A nanobody against an Lrp/AsnC family regulator

The starting design was a nanobody set against a helix and a strand of an Lrp/AsnC family transcriptional regulator from Gammaproteobacteria. All structures and changes in binding described here were predicted, not measured.

Target: MGDVSLVNPELTGNKLTLLVSVEMERDRKDLYDAFKRVISQAAEVRHCYQITGNYDFMMVVTVPDIQAYESFVDRVLHTEANIRKFQTSVSLRTVKSSTEIPLSQ

Starting nanobody: QVQLVESGGGLVQPGGSLRLSCAASGFDVRSNSMYWVRQAPGKGPEWLSHMRANDGDKKYTDSVKGRFTISRDNAKNTLYLQMNSLKPDDTAVYYCVAWVLGDSHERYWGQGTQVTVSS

Modelled complex:
């Protein structure tokens, strides 16, 4: 019994994906740990990486629409004590997504 | 350049009222989220009130809800905090804070204005 052809994936995947780079104000371990704890509890955040370069963190946020993103920003980012600035990029299209790691040597 | 200048602080008796102003330049107060934050001596900052960009939705922390009112005048590019029923515990430096959209969302602070509530 195959009903898979009756389900349009686009109708079940109506989500907005944001790539968010975050710059912290102070380089203090306790403030970084506090930020990580807040982010770990935020369901909208699918991934969060501490990174090198001009930003300190990069995270992938998934929300139903832009209004939900604005609420997430207000609740999670705007009042977080150590955030200096952040930059948001909207994912327009997924070009590749893979969970398998190629086996080599 | 972005600037925020607070004014209207001073000495006031318990139960009194003050109105703080935050004159903004370099961005529109209507289009950017803004906050009032206070810091008492020896304490961390307390985020008191939020005026959300565009729709102007207002939020307050419990300690000031019902006593303080955030507002803005888009024509004067100015944010306000009306403070009623002031208590000695409200003594602090009050800051205007804006999250301004440019190449990124960046947080800016004013210089602060002192409010002292004492008999």
């Amino acid at each position: 019994m195959g009903d898979v052809s009756l389900v349009n994936p686009e109708l079940t995947g109506n989500k907005l994906t944001l790539l968010v780079s975050v710059e912290m104000e102070r380089d203090r371990k306790d403030l970084y740990d506090a930020f990580k704890r807040v982010i770990s509890q935020a369901a909208e955040v699918r991934h969060c990486y501490q990174i090198t370069g001009n930003y300190d963190f990069m995270m992938v946020v998934t929300v139903p629409d832009i209004q939900a993103y604005e609420s997430f920003v207000d609740r999670v980012l705007h009042t977080e004590a150590n955030i200096r600035k952040f930059q948001t990029s909207v994912s327009l299209r997924t070009v590749k997504s893979s969970t398998e790691i190629p086996l080599s040597q | 350049q972005v600037q925020l200048v607070e004014s209207g602080g001073g000495l006031v008796q318990p139960g009194g009222s003050l109105r703080l102003s935050c004159a903004a330049s370099g961005f529109d107060v209507r289009s950017n989220s803004m906050y009032w934050v206070r810091q008492a001596p020896g304490k961390g900052p307390e985020w008191l009130s939020h005026m959300r960009a565009n729709d102007g939705d207002k939020k307050y922390t419990d300690s000031v809800k019902g006593r303080f009112t955030i507002s803005r005048d888009n024509a004067k590019n100015t944010l306000y905090l009306q403070m009623n029923s002031l208590k000695p515990d409200d003594t602090a430096v009050y800051y205007c804070v804006a999250w301004v959209l440019g190449d990124s969302h960046e947080r800016y602070w004013g210089q602060g204005t002192q409010v002292t509530v004492s008999s």

Numbering is sequential along each chain, not by an antibody scheme. The nanobody's third binding loop, CDR3, lay along the strand, where His105 and Arg107 paired backbone to backbone with target Phe86 and Arg84. At the helix, nanobody Tyr35 and Trp99 held target His78, while nanobody His50 and Arg52 met target Asp74.

The first design put threonine in place of Asp28, alanine in place of Ser104 and threonine in place of His105. Predicted affinity was higher, and all three were kept. Ala104 touched target Lys85 as well as Gln87, perhaps because a methyl group suits lysine's hydrocarbon stem. Thr105 preserved the contacts with target Phe86, and position 28 had no steady partner.

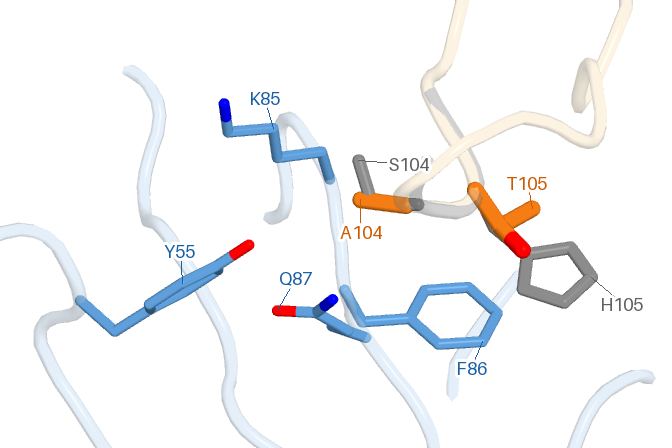
Alanine in place of Ser104 and threonine in place of His105 near target Lys85, Phe86 and Gln87, with old side chains gray, new ones orange and target residues blue. Here and below, any dashes link polar atoms that lie close in one sampled model; the text follows the consensus of the predictions, so the two can differ.

Tyrosine in place of Trp99, isoleucine in place of Asp103 and methionine in place of Glu106 came out far behind the best design so far in the prediction. The complex could not be modelled reliably. Trp99 had spread its rings across target His78, Ile83, Arg84 and Phe86, and Glu106 had formed a salt bridge with Arg84, so a smaller ring or the lost charge may have mattered.

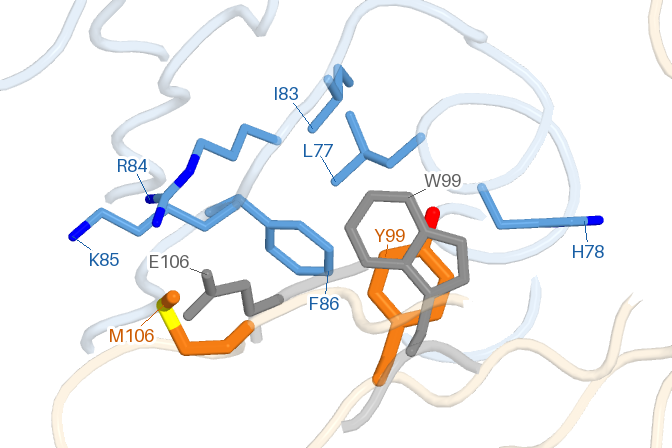
Tyrosine in place of Trp99 and methionine in place of Glu106 near target His78, Arg84 and Phe86.

With glycine in place of Ser33 and serine in place of Asp103, predicted affinity was much lower. Ser103 retained the backbone hydrogen bond to target Gln87. Ser33's glancing contacts with target Asp74 and His78 disappeared, as did nanobody Arg52's salt bridge to Asp74. Glycine may have loosened the surface facing the helix.

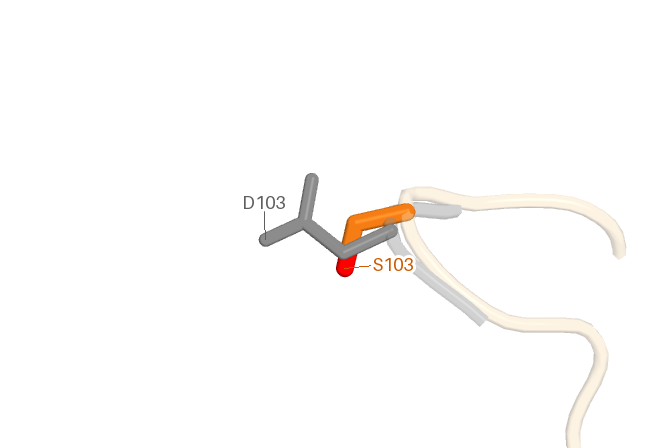
Serine in place of nanobody Asp103.

The next design had alanine in place of Arg52, tyrosine in place of Thr105 and lysine in place of Arg107, and it came out behind in the prediction. Tyr105 still paired with target Phe86, but alanine could not bridge to target Asp74, and lysine lacked arginine's hydrogen bond to the target Glu80 backbone. Nanobody Asp103 also let go of target Gln87. Any of these polar losses could have contributed.

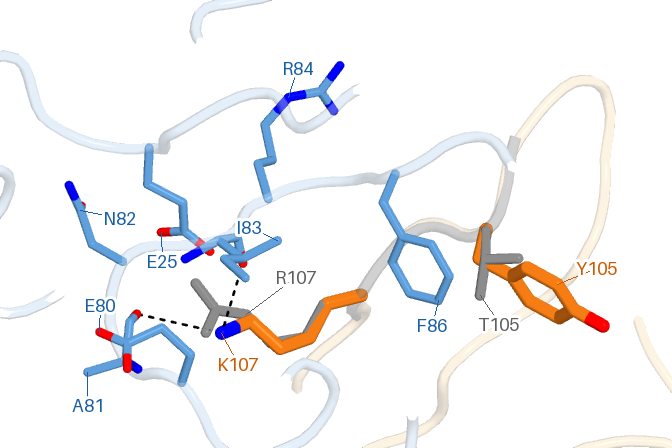
Lysine in place of Arg107 and tyrosine in place of Thr105 near target Glu80, Arg84 and Phe86.

Glutamate in place of Asp103 and tyrosine in place of Glu106 left predicted affinity essentially level, and neither was kept. The longer Glu103 formed a salt bridge with target Lys85, while Tyr106 lay against target Arg84 and Lys85 without the old bridge to Arg84. Gain and loss may have cancelled.

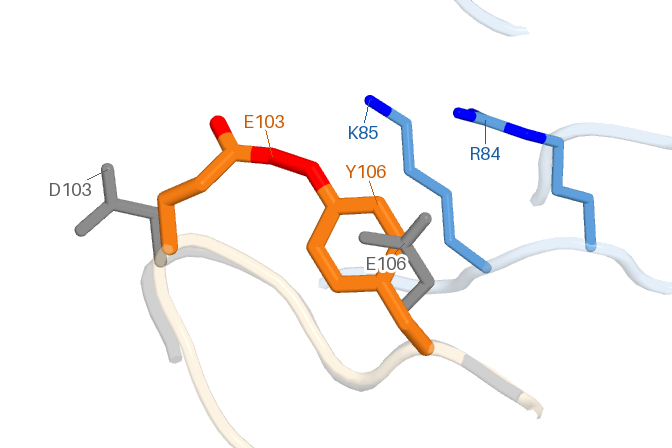
Tyrosine in place of Glu106 and glutamate in place of Asp103 near target Arg84 and Lys85.

Methionine in place of both Ser33 and Ala104 lowered predicted affinity sharply, leaving no dependable pose. Both original residues were small, one beside the target helix and one against target Lys85 and Gln87, so crowding was a plausible cause.

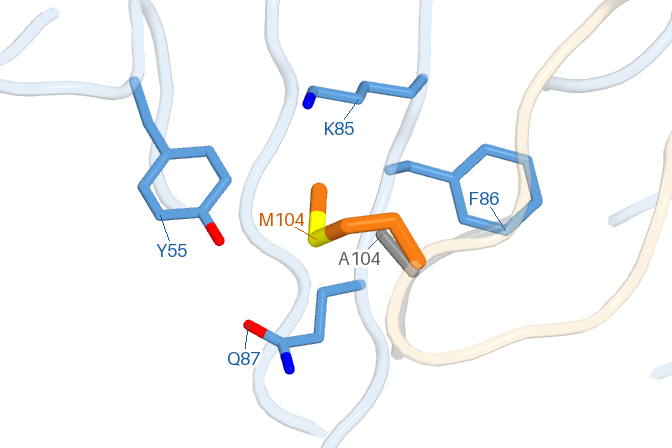
Methionine in place of Ala104 near target Tyr55, Lys85 and Gln87.

Serine in place of Ala104 and histidine in place of Thr105 restored two starting residues and came out behind in the prediction. Pairing with target Phe86 persisted, but position 104 lost target Lys85. Because Thr28 stayed, this comparison supported Ala104 and Thr105 as a pair, without separating them.

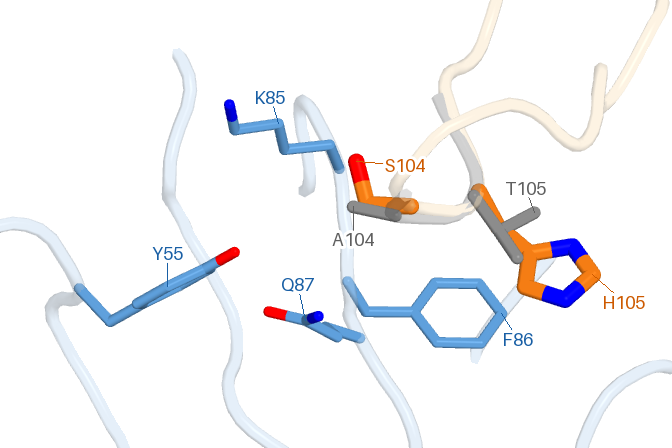
Serine in place of Ala104 and histidine in place of Thr105 near target Lys85, Phe86 and Gln87.

A design with glycine in place of Asn54 and glutamine in place of Arg107 came out ahead in the prediction and became the best design so far. Gln107 kept hydrogen bonds to the backbone of target Glu80, Ile83 and Arg84, and both it and nanobody Trp47 settled against target Ala81. The shorter, neutral side chain may have fitted this loop better, though Gly54, with no steady contact, could have helped indirectly. The gain came despite losing the contacts of nanobody Arg52 with target Asp74 and nanobody Trp99 with target Arg84.

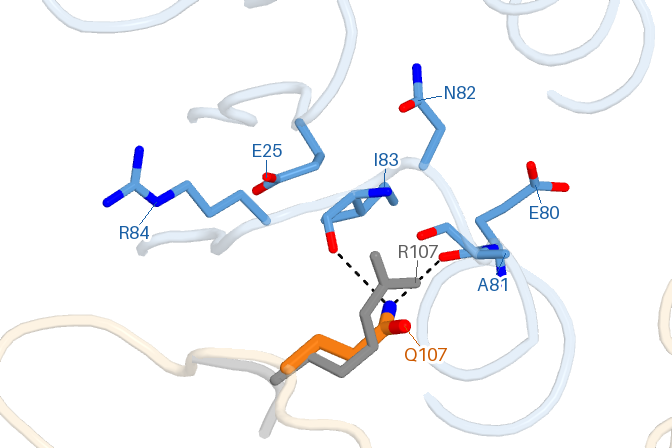
Glutamine in place of Arg107 near target Glu80, Ala81, Ile83 and Arg84.

With glycine in place of Arg30 and glutamate in place of Asp57, predicted affinity was higher, and both mutations were carried forward. Neither position touched the target steadily before or after, so contacts did not explain the gain.

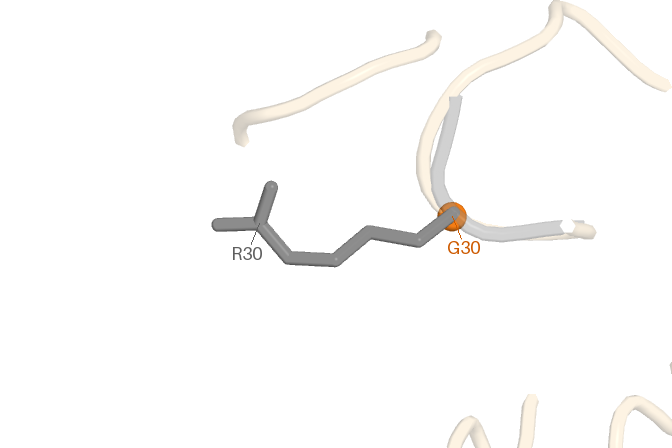
Glycine in place of nanobody Arg30.

Isoleucine in place of Ser33 and aspartate in place of Glu106 fell far behind in the prediction. No trustworthy pose emerged. Branched isoleucine might have crowded target His78, or the shorter aspartate might have struggled to reach target Arg84.

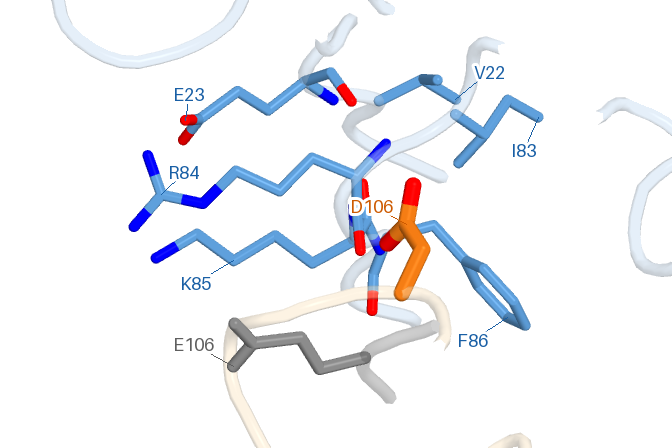
Aspartate in place of Glu106, overlaid on the earlier pose near target Arg84 and Lys85.

Next came histidine in place of Tyr35 and tyrosine in place of Thr105, with much lower predicted affinity. The nanobody's placement became uncertain. Tyr35 had both hydrogen-bonded to target His78 and rested against it. Since Tyr105 had earlier allowed pairing with target Phe86, losing Tyr35 seemed the likelier cause.

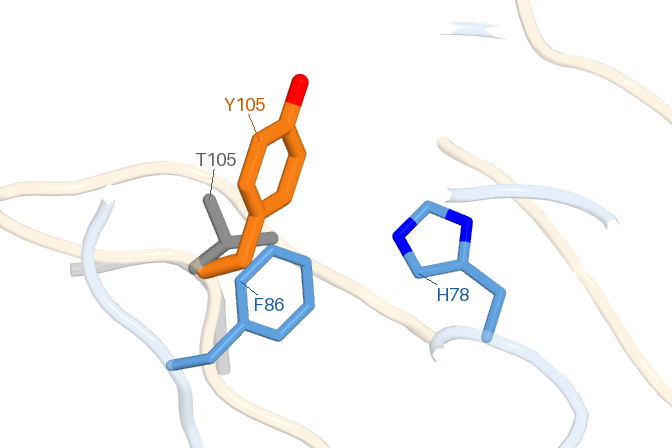
Tyrosine in place of Thr105, with target His78 and Phe86.

Serine in place of both Thr28 and Thr105, with arginine in place of Gln107, came out far behind in the prediction. Arg107 gained a salt bridge to target Glu25 and the backbone pairing survived, but the nanobody shifted. Its Trp47, Trp109 and residue 107 no longer packed against target Ala81, and Ala104 left target Lys85. The new charge pair apparently could not compensate.

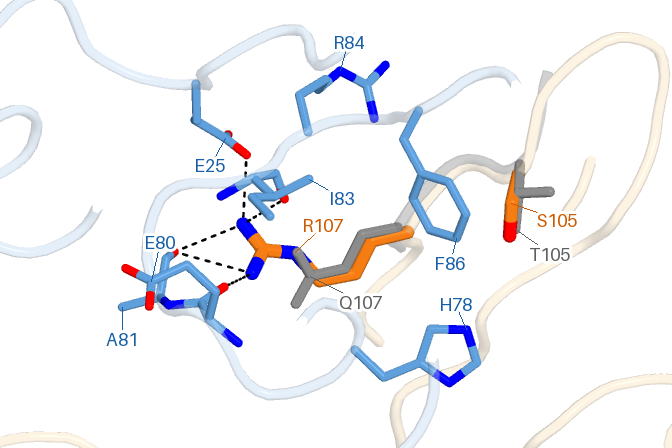
Arginine in place of Gln107 and serine in place of Thr105 near target Glu25, Ala81 and Phe86.

For serine in place of Tyr35 and leucine in place of Thr105, predicted affinity was far lower. The binding arrangement was unresolved. Serine was probably too short to replace tyrosine's ring and hydroxyl at target His78, although leucine beside target Phe86 may also have contributed.

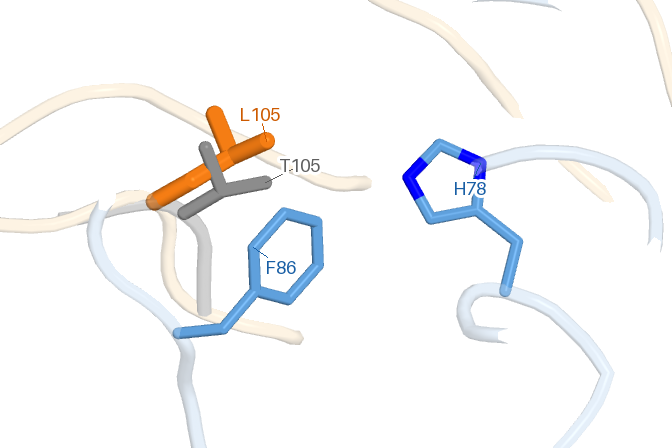
Leucine in place of Thr105, with target His78 and Phe86.

Glutamine in place of His50 and serine in place of Thr105 put the design far behind in the prediction, without a reliable pose. His50 had leaned on target Asp74, and Thr105 on target Phe86. Losing either the ring or threonine's branching, which favors an extended backbone, could have been responsible.

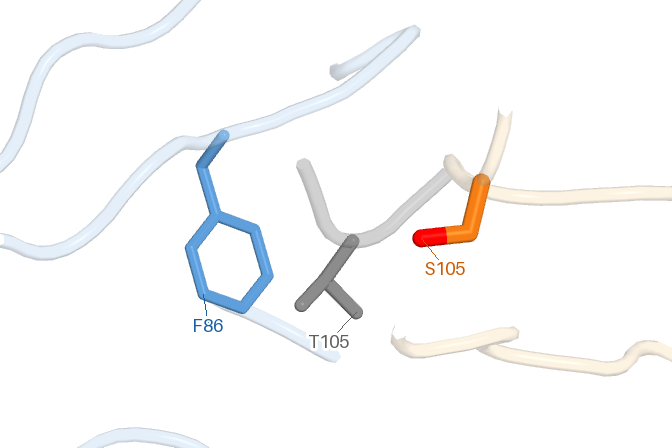
Serine in place of Thr105, overlaid on the earlier pose beside target Phe86.

With glutamine in place of Trp99 and isoleucine in place of Gln107, predicted affinity was much lower, and no clear placement emerged. The mutations removed the broad aromatic surface against target His78, Ile83 and Phe86 and the amide that bonded to the target loop. Either loss may have been costly.

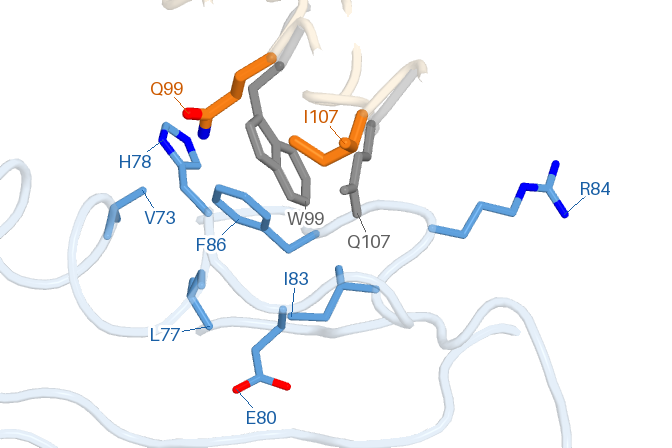
Isoleucine in place of Gln107 and glutamine in place of Trp99, overlaid on the earlier pose near target His78, Glu80, Ile83 and Phe86.

Glutamate in place of Ser33 and serine in place of Asp103 came out far behind in the prediction. The nanobody moved, and neither new residue held a steady contact. Ala104 also lost target Lys85, and Gln107 its hydrogen bond to target Ala81. A larger, acidic residue near target Asp74 may have been unfavorable, though Ser103 could have shared the blame.

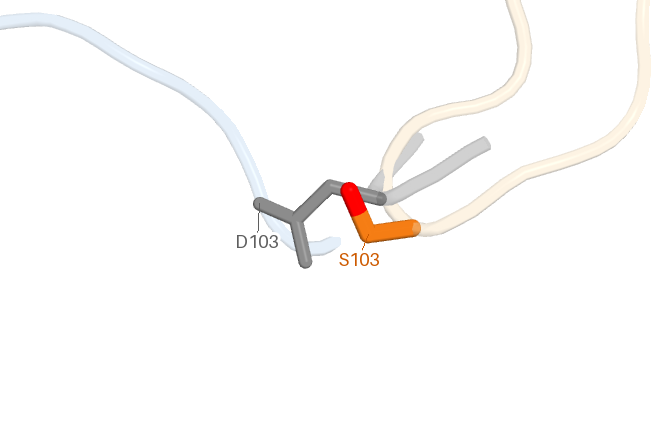
Serine in place of Asp103, with the earlier nanobody overlaid on the new pose.

The best design overall carried Thr28, Gly30, Gly54, Glu57, Ala104, Thr105 and Gln107. Its predicted affinity was far higher than the starting design's, and its interface was modelled with confidence.

Final nanobody: QVQLVESGGGLVQPGGSLRLSCAASGFTVGSNSMYWVRQAPGKGPEWLSHMRAGDGEKKYTDSVKGRFTISRDNAKNTLYLQMNSLKPDDTAVYYCVAWVLGDATEQYWGQGTQVTVSS

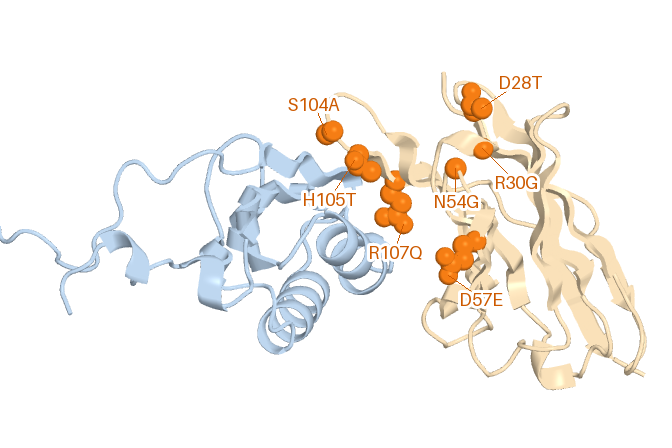
The final complex, with the target pale blue, the nanobody pale orange and side chains that differ from the start as orange spheres.

For this target, the predictions favor a CDR3 backbone paired with target Arg84 and Phe86, carrying small Ala104, branched Thr105 and neutral, hydrogen-bonding Gln107. Nanobody Asp103 bonds to target Gln87 and Glu106 to target Arg84, though a salt bridge from position 103 to target Lys85 appeared a workable alternative to the latter. The predictions also favor the nanobody's aromatic residues: Tyr35 and Trp99 at target His78, His50 at target Asp74, and Trp47 and Trp109 at target Ala81. They argue against shrinking the rings at 35 and 99, replacing Ser33, or trading packing at target Ala81 for an extra salt bridge, with the caution that every mutation was tried alongside others.